Client: The site is on a hypoxanthine phosphoribosyltransferase from the Bacteroidota/Chlorobiota group, where greasy side chains lie among charged ones across helices, strands and loops. How does a small helical binder cover the first kind while accommodating the second?

The target is: MADFIFEKYISKEEIDKRVKEIATNISNDYKDKEPVILLTLKGAIIFGADLMREITIPLKVETIIAKSYGNNIQTSGAVNILQNQVDFKNKDIIIIEDIVDTGLTMKKLLEHLKKEEACSIEICTLLYKPDNIVEKVDIKYCGFSIKPLFVVGYGLDYAEYGRNLKDIYIKIK

The starting 65-residue minibinder is: QLTAEERFQRALSEAAALFARMAEAEAEGDEEELEELEAIEEEVVERFKRQFQEFLEEQRRRRQQ

A model of the two together, with the target as the first chain:
């Protein structure tokens, strides 16, 4: 067993404050629209739920599950989840991510949604590691910009652990 | 009789618990359990989407009154 040591990095209180700020900005920016909120499962489910509860305008909830086989985005073994199928054509889409690290996965998702003829596509991420970016992506709503640290909690996991923690922790050792 | 908010909270908790169990099964290398969890994933996620959408519609109806 790995003996990792974690330290609290971003408290639930700090997260809640930032989530409310982002939700207010989204509500104002889309006030005359009904955006499709596209959750990238599994990591974004906690952030996305907390965020959407604070958004005051009508919205449509949708999900995607990306599994990594190399750098490919694909539906999970439950392909039918994506086949519950928001028609993305002419929709205003806000992608919800837990973290944007290299931008590679996000770039592929953006290309896919462009092929679906979405009206607009914006990115909302809880965490952003600008120093790790390999593919530039424009992030309209960013919770926290962080150094290239290993983080867990609030839906984020390290080696599939830590996802249930309420605060965000960093790996010290 | 659960309210729309209570049904949404239950569905969110169920989805989060499923994801946590899948992460544990993957870390333990329990491929059989992971396959079983993946088999119910679609239903759990669909329930979450449905219950959340119903909660949002109820909130909208209350604002219109």

Consultant: Each mutant lets us examine that against the working design, meaning the best binder so far. All structures and effects here come from comparing computed predictions, and none is measured.

Client: Binder F19, in the first helix, rests on target L41, K42 and I45. Tell me plainly whether F19Q helps or harms binding.

Consultant: It harms predicted binding. The binder adopts a different pose, with Q19 against target F150. A polar amide is probably a poor substitute for a ring on that largely nonpolar patch. We keep F19.

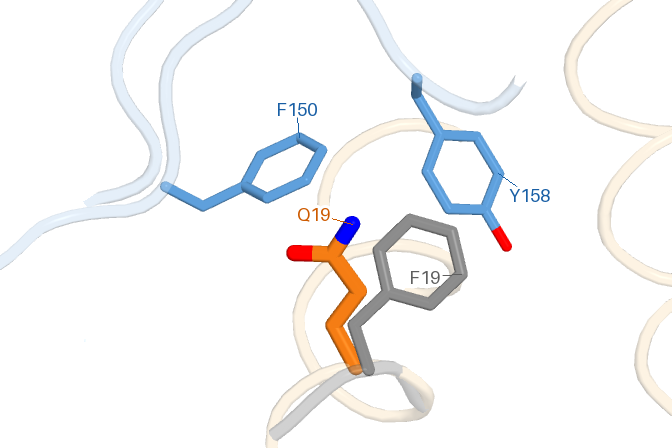
F19Q near target F150 and Y158, with the old binder laid onto the new pose, the old side chain gray, the new one orange and target residues blue. Only one of the repeated predictions is pictured each time, with dashes for its possible hydrogen bonds; the text counts only contacts that most of the models share.

Client: Further along that helix, binder A27 touches target E160. Is A27F worse at binding than the working design?

Consultant: No, it is predicted to be better. F27 lies against target A159, and binder E24 gains a salt bridge to target R163. The larger side chain plausibly covers more of this loop. A27F joins the working design.

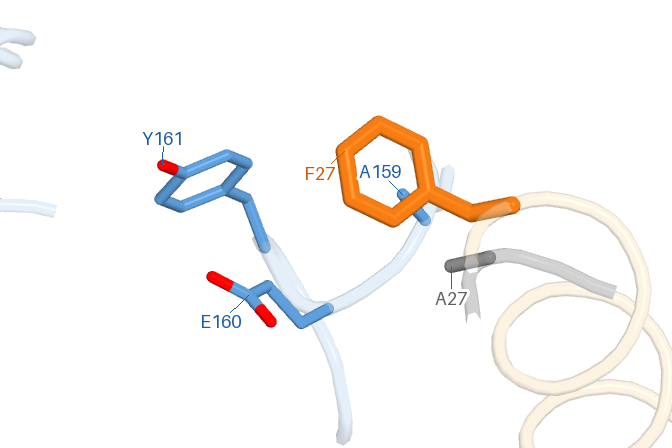
A27F with target A159, E160 and Y161.

Client: In the second helix, binder V45 sits against target L41 and T63. Does V45A retain, exceed or fall short of the working design's binding?

Consultant: It falls far short in the prediction, which no longer places the binder reliably. Removing two methyl groups probably leaves a gap against the target's strands. V45 stays.

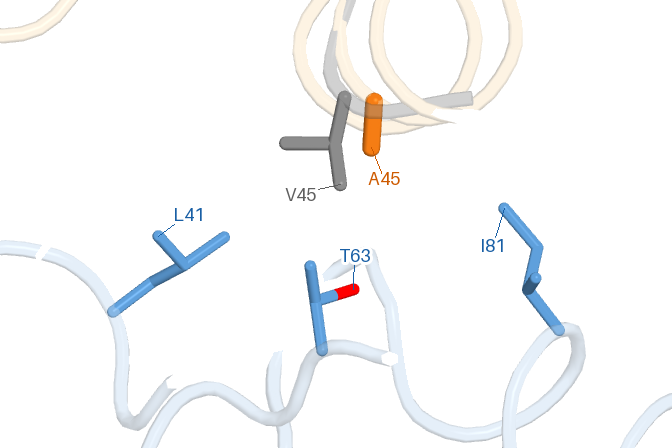
V45A laid onto the earlier design's pose, with target L41, T63 and I81.

Client: Binder E24, in the first helix, now has that salt bridge to target R163. Should E24A be considered a downgrade?

Consultant: No, a predicted upgrade, and we carry it forward. A24 only grazes target A159 and R163, so its contacts do not explain the gain. Perhaps a small, helix-friendly residue lets the binder settle closer. A modelled salt bridge is not necessarily worth keeping.

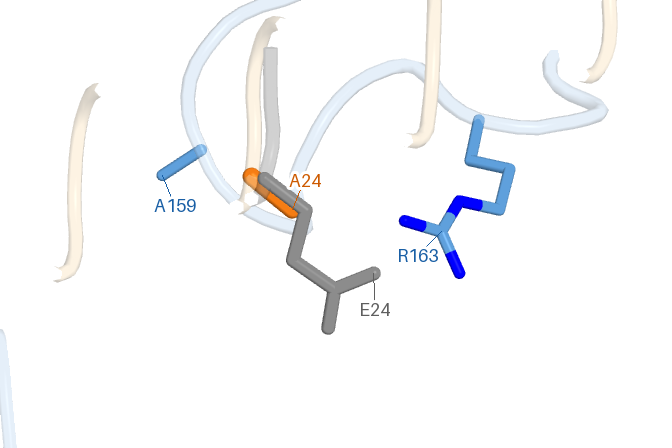
E24A with target A159 and R163.

Client: Binder R21, also in the first helix, has no lasting contact with the target. Does R21F help or harm?

Consultant: It harms predicted binding severely, and the binder's placement becomes uncertain. No lost contact accounts for that. The arginine may support the binder's own helix, or the ring may interfere with docking. We keep R21.

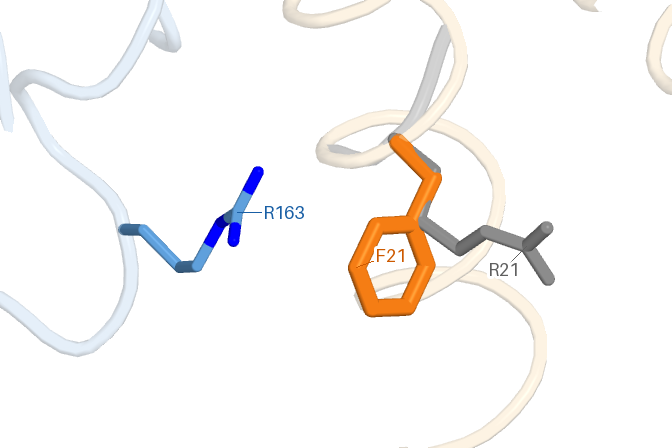
R21F laid onto the earlier design's pose, with target R163.

Client: Binder L12 lies on the target helix bearing I45 and A49. Is L12F worse than the working design?

Consultant: Yes, it is predicted to be much worse, with no dependable binding arrangement. Both side chains are hydrophobic, so shape is the likely problem: a rigid ring may not fit where leucine does. L12 remains.

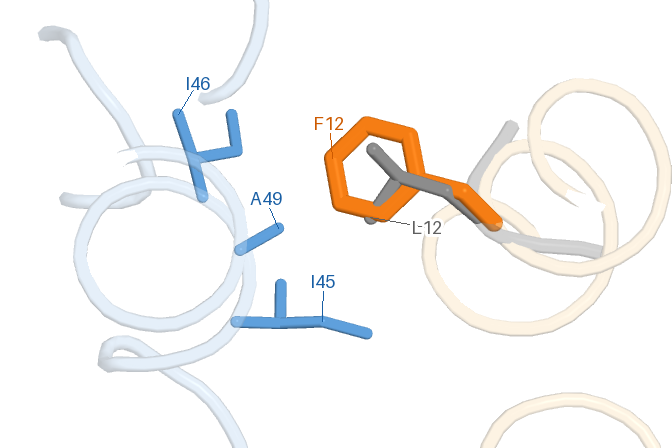
L12F with target I45, I46 and A49.

Client: Back to binder F19, on target L41, K42 and I45. Does F19L retain, exceed or fall short of the current binding?

Consultant: It falls far short, as modelled. L19 reaches target K42 and I45 but misses L41, and binder A20 loses touch with target R163. Being greasy seems insufficient here without the ring's reach and breadth. We keep F19.

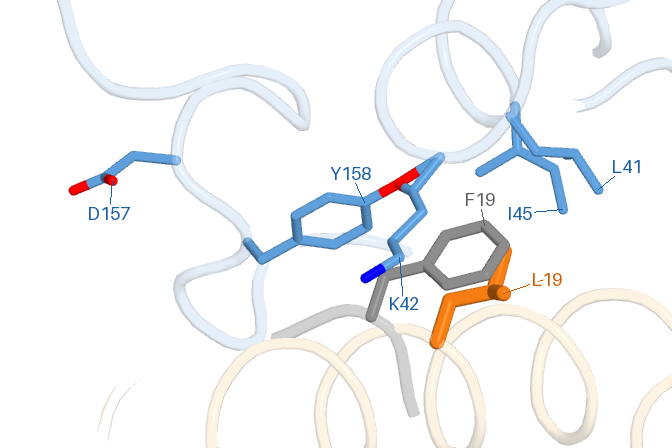
F19L with target L41, K42, I45, D157 and Y158.

Client: Late in the second helix, binder R60 leans on target P58. Would R60Y be a downgrade?

Consultant: No, a predicted upgrade. Y60 covers both I57 and P58 of the target. Binder F8 also gains contact with target A49, binder L56 meets target R53, and binder Q59 hydrogen-bonds to that arginine's backbone. Aromatic rings stack well on proline, which may seat this end more snugly. R60Y is carried forward.

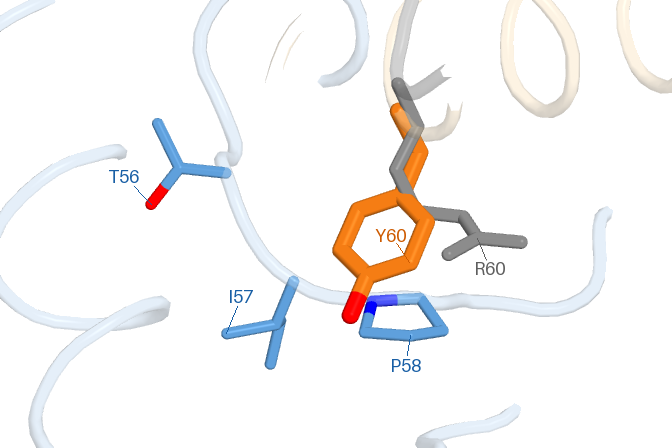
R60Y with target T56, I57 and P58.

Client: Binder M22, in the first helix, lies against target K42. Plainly, does M22Q help or harm?

Consultant: Neither, really, in the prediction. Q22 hydrogen-bonds to that lysine, while binder F8 loses target A49 and binder F52 loses target R53. Lysine has a greasy stem and a charged tip, so it may suit either partner. M22 stays.

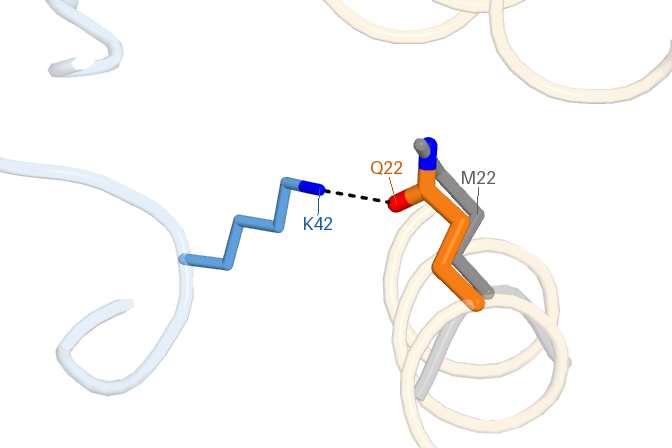
M22Q with target K42.

Client: Early in that helix, binder Q9 just brushes target R53. Is Q9E worse at binding?

Consultant: No, it is predicted to be equivalent. E9 forms a salt bridge with target R53, but binder F52 and F55 both lose contact with that arginine. The charge pair may simply replace what the rings provided. We keep Q9.

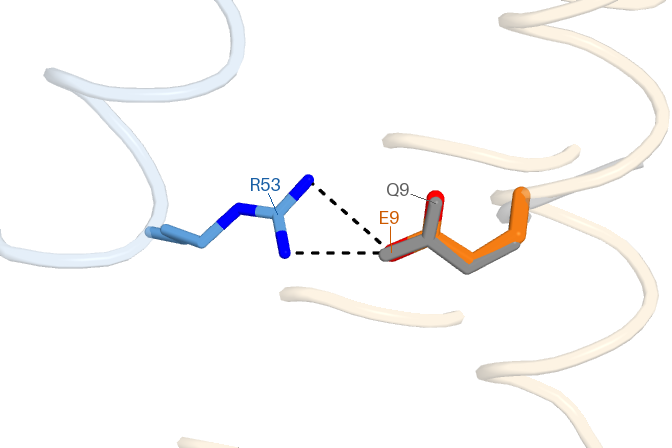
Q9E with target R53.

Client: Binder E38, in the second helix, makes no consistent target contact. Does E38N retain, exceed or fall short of the working design's binding?

Consultant: It retains it, by prediction. N38 also stays clear of the target, probably facing solvent, where either polar residue serves. Binder E41 gains a salt bridge to target K67 without evident benefit. E38 stays.

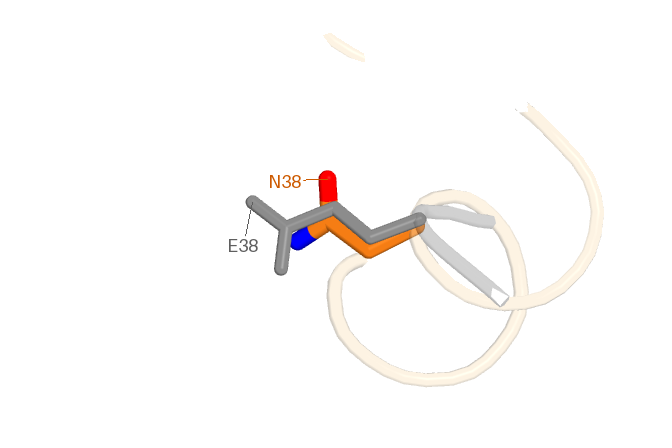
E38N, with no target residue close enough to be drawn.

Client: Binder Y60 spans target I57 and P58. Should we regard Y60L as a downgrade?

Consultant: Yes, a predicted downgrade. L60 keeps only target P58. Binder L56 picks up target L59, but both it and binder F52 lose target R53. Leucine seems too small to span the loop as tyrosine does, so Y60 remains.

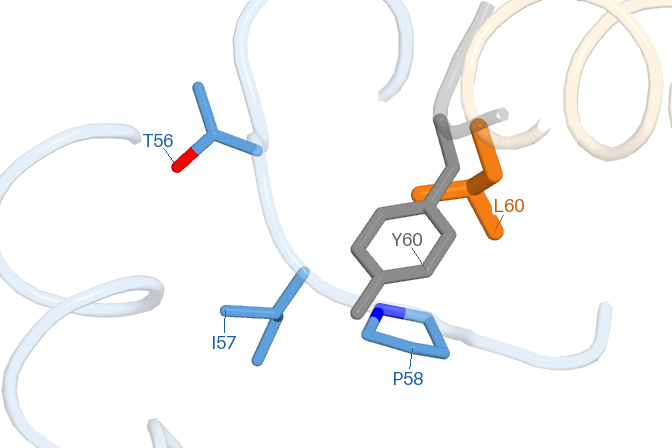
Y60L with target T56, I57 and P58.

Client: With the same tyrosine on target I57 and P58, does Y60K help or harm?

Consultant: It harms predicted binding greatly. K60 finds no stable partner, and binder F8, A23 and K49 lose their contacts with target A49, D157 and V61, respectively. A flexible, charged chain offers no flat face to this nonpolar spot, and the loosening appears to spread. We keep Y60.

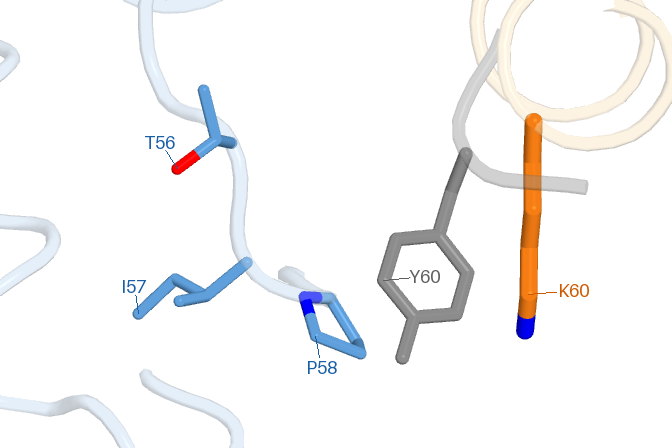
Y60K with target T56, I57 and P58.

Client: And is Y60W, again replacing the ring on target I57 and P58, worse than the working design?

Consultant: No, the two are computed to be about equal. W60 covers the same pair of residues. That suggests the aromatic face matters more than tyrosine's hydroxyl, and that extra ring area adds little. Y60 stays.

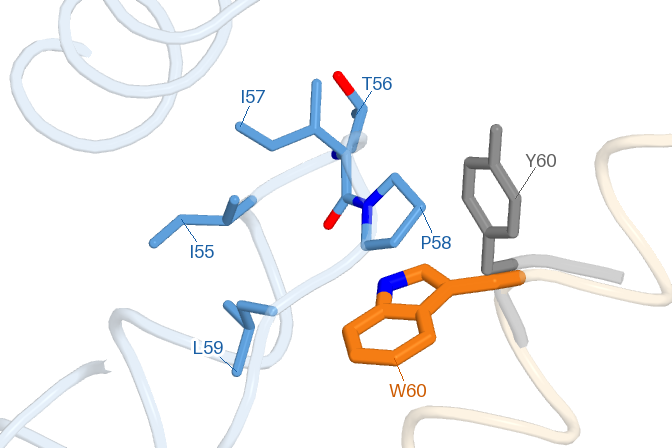
Y60W with target I55, T56, I57, P58 and L59.

Client: Binder F19 has target K42 among its partners, alongside L41 and I45. Does F19E retain, exceed or fall short of the present binding?

Consultant: It falls far short, and the prediction cannot settle on a bound position. Glutamate could in principle pair with the lysine, but it gives up the ring and would put a charge against hydrophobic residues, near the target's acidic D157. F19 is kept.

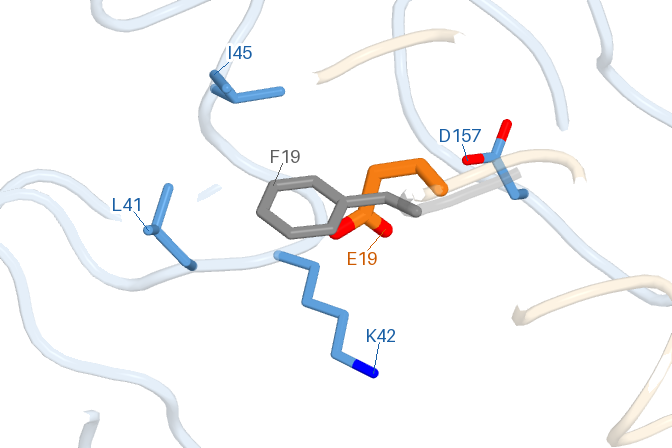
F19E laid onto the earlier design's pose, with target L41, K42, I45 and D157.

Client: Is F19S, at that same contact with target L41, K42 and I45, a downgrade?

Consultant: Yes, a large predicted downgrade. S19 touches target K42 and hydrogen-bonds to target D157, but leaves L41 and I45. Binder F8 loses target A49, and binder F52 and L56 lose target R53. New contacts, a salt bridge from binder E41 to target K67 and binder L56 against target L59, do not compensate. Like the other replacements, serine probably cannot cover this patch, so F19 stays.

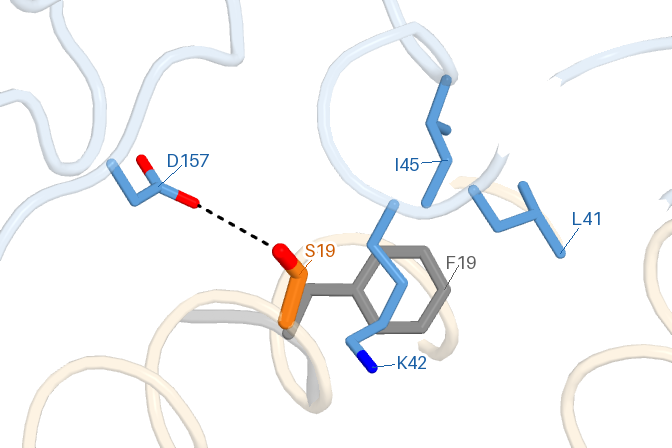
F19S with target L41, K42, I45 and D157.

Client: Binder Q53, in the second helix, hydrogen-bonds to the backbone of target L59 and V61 and rests against target K60. Tell me plainly whether Q53V helps or harms.

Consultant: It harms predicted binding badly, leaving the docking in doubt. Valine's side chain cannot make those hydrogen bonds, which probably fix the helix along the target's strand edge, and it is also less suited to helices. We keep Q53.

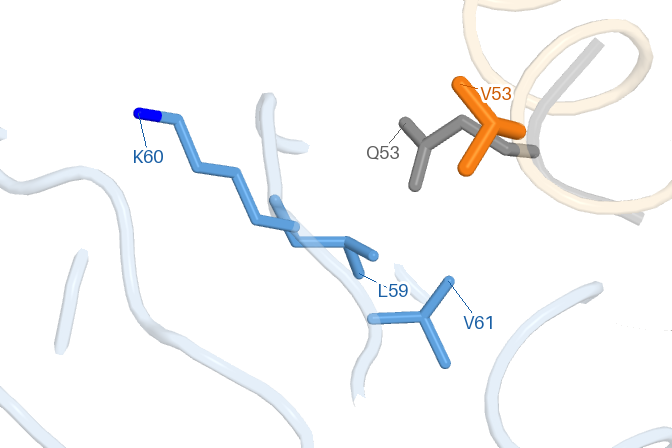
Q53V with target L59, K60 and V61.

Client: Which design comes out best overall?

Consultant: E24A/A27F/R60Y, which is predicted to bind far better than the start, with a confidently modelled interface.

Its sequence is: QLTAEERFQRALSEAAALFARMAAAEFEGDEEELEELEAIEEEVVERFKRQFQEFLEEQYRRRQQ

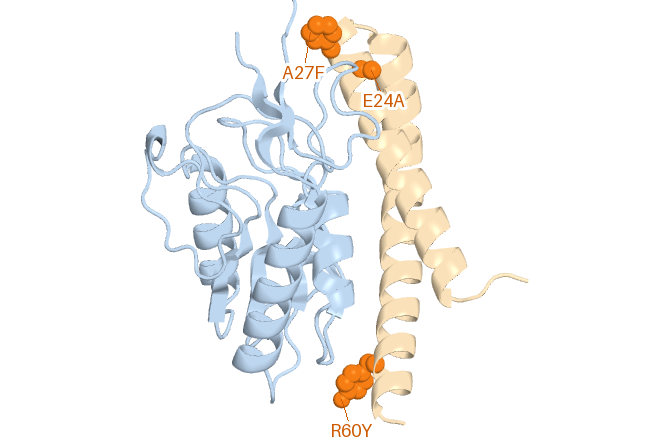
The whole final complex, with the target pale blue, the binder pale orange and the side chains that differ from the start as orange spheres.

Client: So what does this target want from a binder?

Consultant: The predictions favor a closely fitted hydrophobic center: binder F19 on target L41, K42 and I45, binder L12 on target I45 and A49, and binder V45 on target L41 and T63. Binder F8, F48 and F52 extend that surface, and binder K49 pairs with target E62, though these positions are untested. Beside the center, binder Q53 supplies an amide for the target's backbone at L59 and V61.

Toward the ends, the predictions favor aromatic rings on the target's loops: binder F27 against target Y158 and A159, and tyrosine or tryptophan at binder position 60 against target I57 and P58. Alanine is preferred to glutamate at binder position 24.

They argue against smaller or polar replacements for binder F19, shrinking V45, phenylalanine at 12 or 21, valine at 53, and leucine or lysine at 60. Added salt bridges and hydrogen bonds around the rim bring no clear predicted gain, so the favored design puts well-fitted nonpolar contact first and preserves its hydrogen bonds to the target's backbone.